The target is a nucleic acid-binding protein from Sphingomonadaceae.

Target sequence: MKGNERFLLNTDVLFETRRASMHPNVARFLKETSADRLFLSPLSLGELRRQARDLREIEPETAARFENWLDEAKAYFEERFLAVDGDVAEAWSAVRTDGIRSVTASLIAATAASNNLILLTRNAKEATGMNVRTLNPWHTAYRTRPAPSTGDAS

The starting design is a helical minibinder of 90 residues: SGASIEELNEFIKEYNSIVAASDYISDDETVEMIKELMKKMKKLVKDSGSKKAYRMYKLIKKLLDNGETDYDLLFDRVAILNRLLRKAIQ

The site on the target combines the hydrophobic side chains of Phe15, Leu55 and Ile58 with polar and charged ones, including Arg18, Gln51, Glu59, Arg122 and Asn123. Binder helices 3 and 4 cover the hydrophobic part, while helices 1 and 2 reach the target loop bearing Arg122 and Asn123. All structures and binding outcomes described here are computed predictions, not measurements.

## Variant 1: D72G

The predicted effect of D72G on binding, judged against the starting design, is an improvement. In binder helix 4, Asp72 rests against target Phe15 but lies close to the negatively charged target Glu16. Glycine only grazes target Phe15 and Arg19, so relief of charge repulsion probably outweighs the lost packing. This variant becomes the current lead.

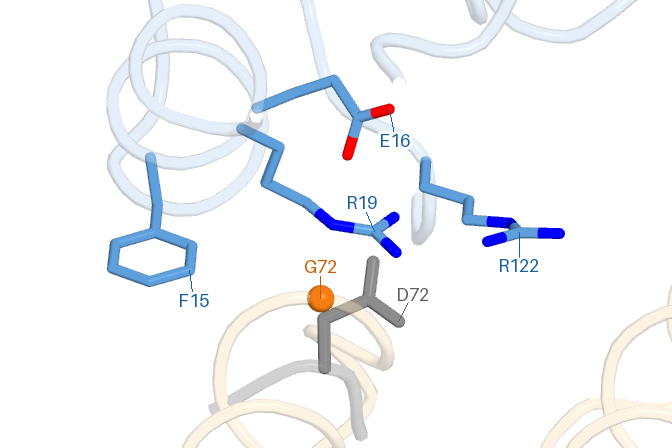
D72G, with the old side chain in gray, the new residue in orange, and target Phe15, Glu16, Arg19 and Arg122 in blue. Dashes in these pictures mark polar contacts in a single prediction; a bond that most other predictions lack is treated as absent in the text.

## Variant 2: L73V

Per the model, L73V probably does not alter affinity for the target. Valine at this helix 4 position meets target Phe15 and Gln51 just as leucine does, suggesting that a smaller branched side chain suffices. The current lead keeps Leu73.

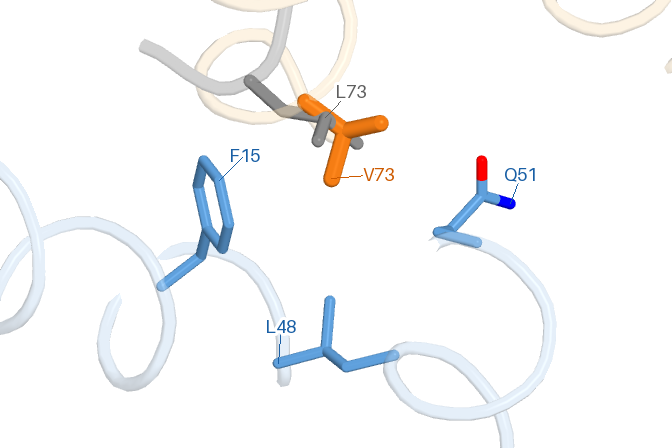
L73V beside target Phe15, Leu48 and Gln51.

## Variant 3: L73A

For the L73A variant, the predicted affinity declines sharply. Binder Leu73 lies against target Phe15 and Gln51, whereas with alanine the binder can no longer be placed reliably. A methyl group is probably too small to supply the packing that leucine or valine provides. The change is dropped.

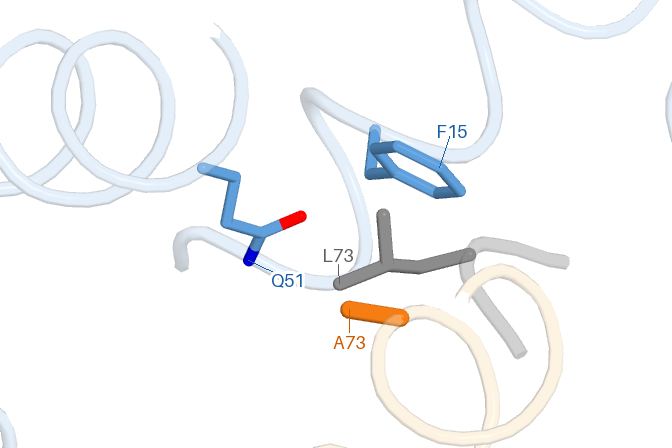
L73A with target Phe15 and Gln51.

## Variant 4: D76W

D76W is likely a wash for predicted binding. Asp76, in binder helix 4, contacts target Phe15 and forms a salt bridge with target Arg18. Tryptophan gives up the bridge and spreads across target Phe15, Arg18, Leu55 and Phe66, so broader packing may offset the lost charge pair. Asp76 stays.

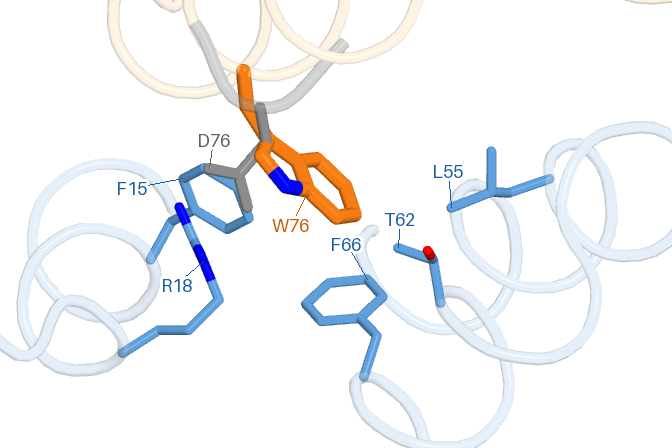
D76W among target Phe15, Arg18, Leu55, Thr62 and Phe66.

## Variant 5: L59F

For this binder, L59F is predicted to hinder binding. Both side chains at this helix 3 position sit against target Asp54 and Ile58, so the contacts do not explain the decline. The rigid ring may simply fit less well, and Leu59 is retained.

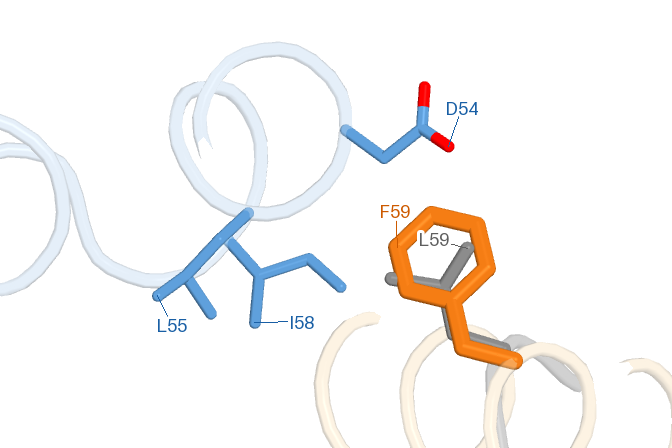
L59F facing target Asp54, Leu55 and Ile58.

## Variant 6: L63V

The computed effect of L63V on binding, judged against the current lead, is neutral. Leu63 in binder helix 3 only brushes target Gln51, and valine makes no lasting target contact, so there is apparently little to lose. The change is not kept.

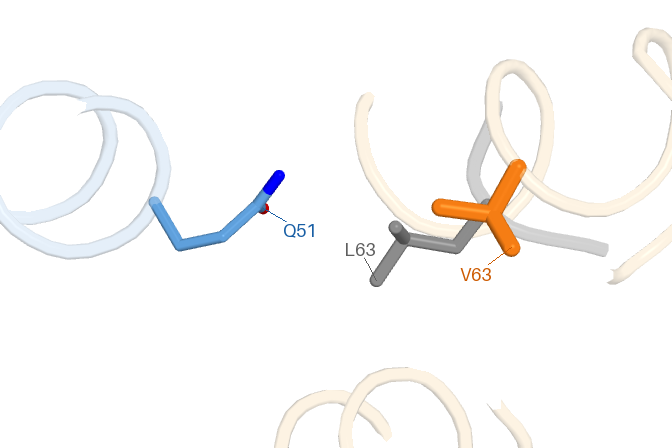
L63V near target Gln51.

## Variant 7: K52F

Per the model, K52F probably lowers affinity by a large margin. In binder helix 3, phenylalanine retains lysine's contact with target Ile58, and binder Leu84 also settles against that residue. These contacts do not account for the loss, although removing a positive charge near an acidic stretch of the target could contribute. Lys52 stays.

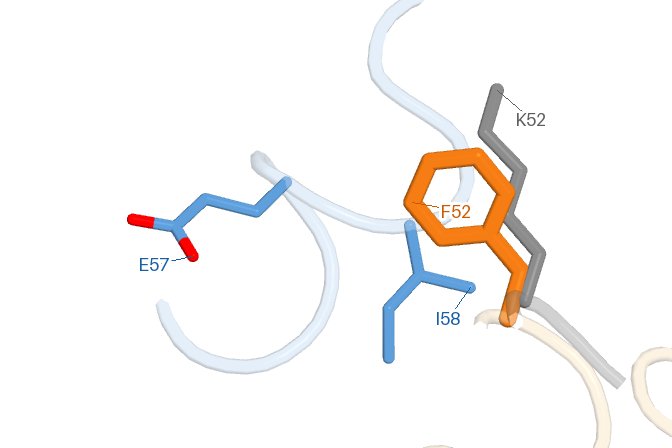
K52F beside target Glu57 and Ile58.

## Variant 8: L84I

L84I is likely an improvement in modelled binding. Leu84 in binder helix 4 skims target Ile58 and Glu59, whereas isoleucine packs against Glu59. Binder Lys52 also gains a salt bridge to target Glu59, and binder Met56 reaches target Leu55, so the benefit may come partly from better seating of helix 3. The change is carried forward.

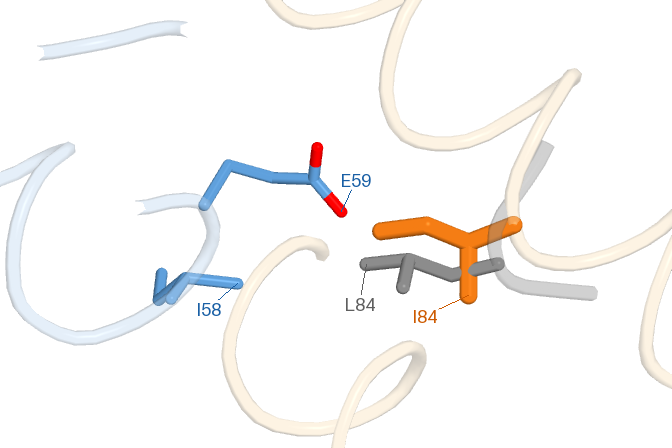
L84I with target Ile58 and Glu59.

## Variant 9: L73F

In this binder, L73F is expected to hinder binding. The ring keeps leucine's contacts with target Phe15 and Gln51 and extends to target Leu48. Taken with the valine and alanine results, this suggests a space suited to a medium aliphatic side chain. The current lead keeps Leu73.

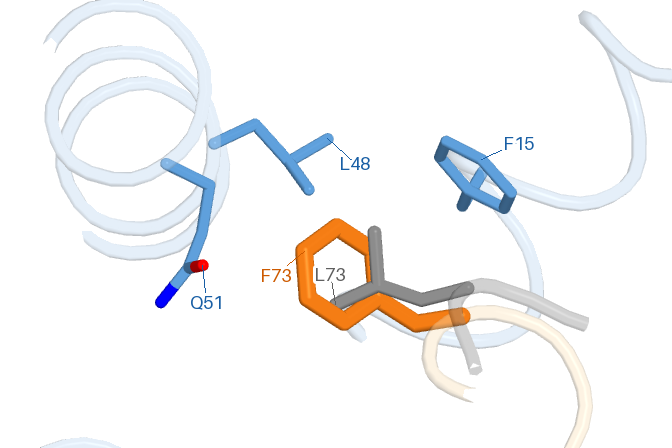
L73F among target Phe15, Leu48 and Gln51.

## Variant 10: D27V

Judged against the current lead, D27V improves predicted binding. This helix 2 position exchanges a hydrogen bond to target Asn123 for packing against it. Binder Asp23 and Tyr71 gain hydrogen bonds to target His23 and Arg122, respectively, and binder Asp28 forms a salt bridge with target Lys125. The gain may owe as much to these neighbors as to valine itself. The variant becomes the current lead.

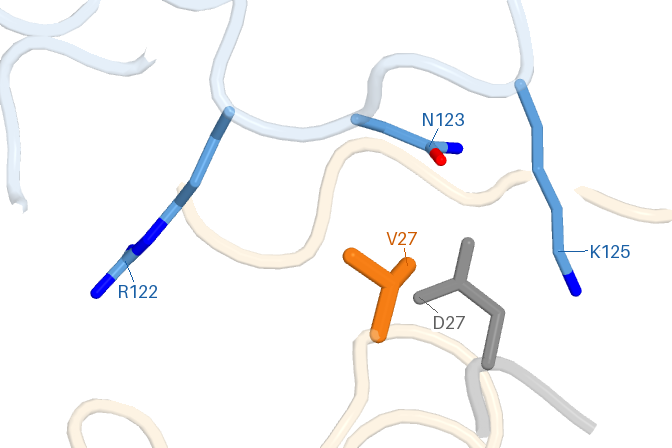
D27V beside target Arg122, Asn123 and Lys125.

## Variant 11: R86K

Per the model, R86K probably leaves affinity unchanged. Neither side chain at this helix 4 position engages the target consistently, and the positive charge is conserved. Arg86 remains.

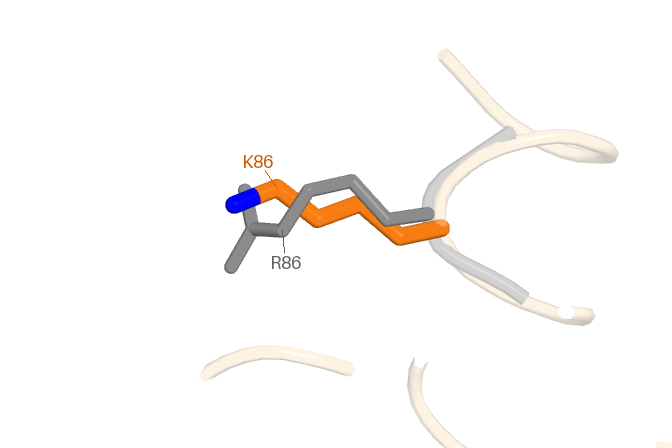
R86K, with no target residue near enough to be drawn.

## Variant 12: D70N and Y71W

For the variant combining D70N and Y71W, the computed affinity improves. In a binder loop, Asn70 lies against target Asp12 as aspartate does, but without the like charge. In binder helix 4, Trp71 loses tyrosine's hydrogen bond and packing with target Arg122, making only glancing contact with it and with target Asn123.

Elsewhere, the backbone of binder Ser22 gains a hydrogen bond to target Lys125, and binder Asp23 switches from target His23 to His139. Binder Asp28 loses its bridge to target Lys125, and binder Ile84 its packing against target Glu59. Charge relief is a plausible cause of the gain, but neither change is tested alone. Both are carried forward.

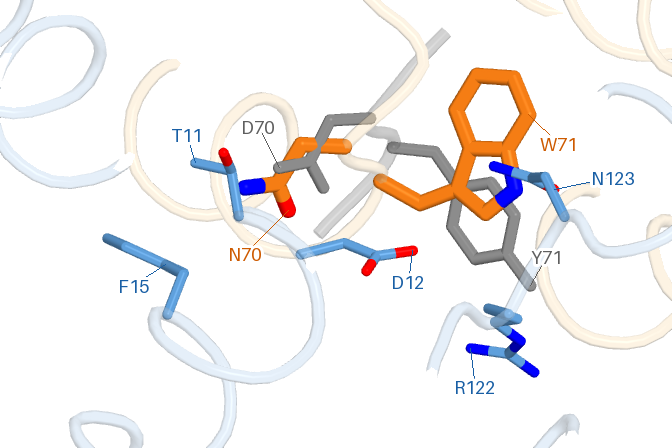
D70N and Y71W with target Thr11, Asp12, Phe15, Arg122 and Asn123.

## Variant 13: R77F

R77F is predicted to be a wash. Arg77 in binder helix 4 hydrogen-bonds to the backbone of target Gln51 and leans on target Leu55, while phenylalanine keeps only the Leu55 contact. Among other shifts, binder Asp23 leaves target His139 and binder Asp28 regains target Lys125, so gains and losses may cancel. Arg77 is kept.

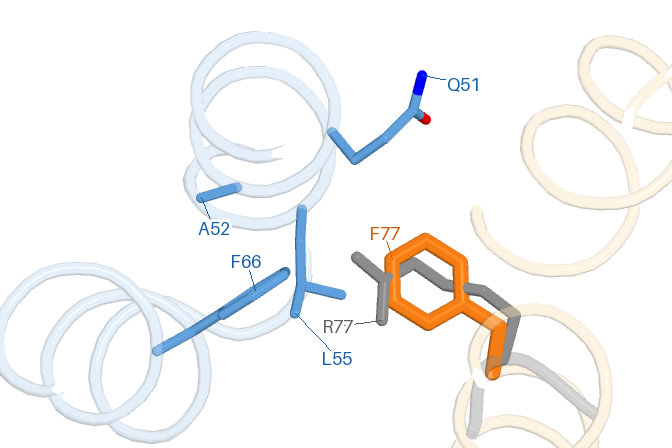
R77F among target Gln51, Ala52, Leu55 and Phe66.

## Variant 14: L73F

Applied to the updated lead, L73F again hinders modelled binding. Phenylalanine adds target Leu48 and Phe66 to leucine's partners, Phe15 and Gln51. Distant contacts also rearrange: some form, while binder Ser22 and Asp23 lose their hydrogen bonds to target Lys125 and His139. The ring may nudge the binder into a less favorable position, and the change is dropped.

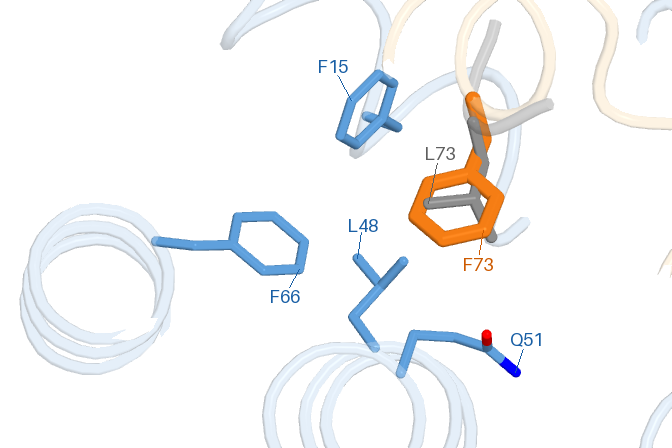
L73F with target Phe15, Leu48, Gln51 and Phe66.

## Variant 15: D23Y

The predicted effect of D23Y on binding, relative to the current lead, is a reduction. Asp23 in binder helix 1 forms a salt bridge with target Arg122 and a hydrogen bond with target His139. Tyrosine instead rests on target His23, and the backbones of binder Ser22 and Ile25 let go of target Lys125. New contacts nearby, including a bridge from binder Asp28 to that lysine, apparently fail to compensate. Asp23 stays.

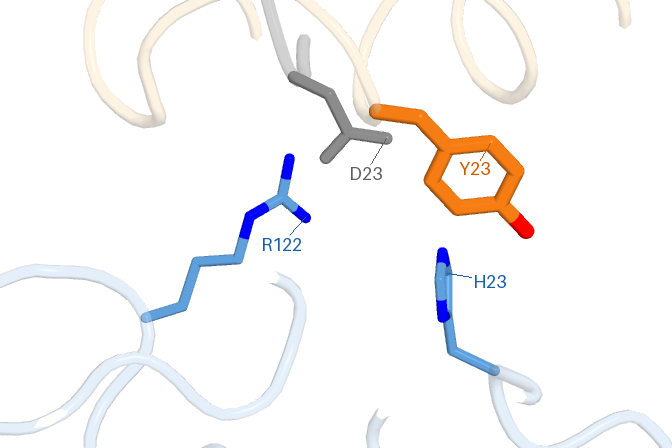
D23Y near target His23 and Arg122, with the old binder superimposed on the new pose.

## Variant 16: V27S

Per the model, V27S probably does not alter affinity. Binder Val27 nestles against target Arg101, Asn123 and Glu126, whereas serine concentrates on Glu126, hydrogen-bonding through both side chain and backbone. Polar bonds seem to replace the lost packing about evenly, and Val27 is retained.

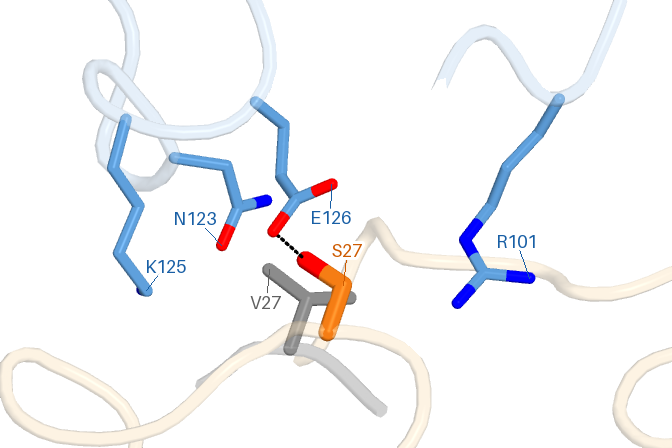
V27S among target Arg101, Asn123, Lys125 and Glu126.

## Final design and target preferences

The best design is variant 12, which carries D27V, D70N, Y71W, D72G and L84I. It is predicted to bind far better than the starting design, and its interface is modelled with confidence.

Final sequence: SGASIEELNEFIKEYNSIVAASDYISVDETVEMIKELMKKMKKLVKDSGSKKAYRMYKLIKKLLDNGETNWGLLFDRVAILNRILRKAIQ

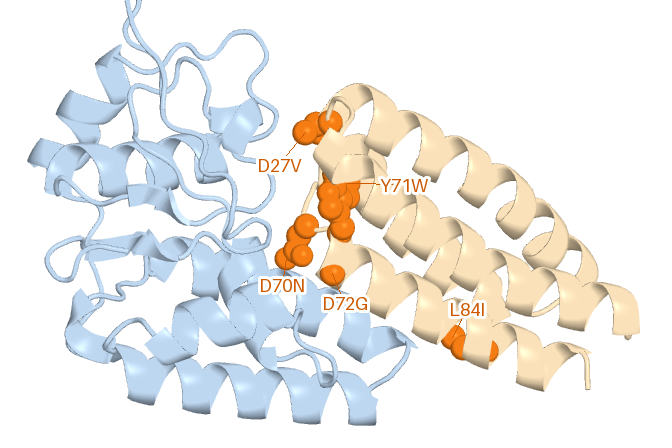
The final complex, with the target in pale blue, the binder in pale orange and the side chains that differ from the start as orange spheres.

The predictions favor a binder with a nonpolar center flanked by complementary charges. Binder Leu73 covers target Phe15 and Gln51, while binder Met56, Leu59 and Ile80 together cover target Leu55 and Ile58. Position 73 does best with leucine or valine, position 59 with leucine over phenylalanine, and position 84 with isoleucine over leucine.

Around this center, binder Asp23, Asp28 and Asp76 pair with target Arg122, Arg101 and Arg18, respectively, and binder Lys52 and Arg83 pair with target Glu59. Uncharged residues are favored near other target acids: glycine at binder position 72, valine or serine at 27, and asparagine at 70, the last tested only together with Trp71.

Binder positions 76 and 77 tolerate an aromatic ring without gain, and conservative changes at 63 and 86 make little difference. The predictions favor avoiding alanine at 73 and aromatic replacements at 23, 52, 59 and 73, even where the ring reaches more of the target.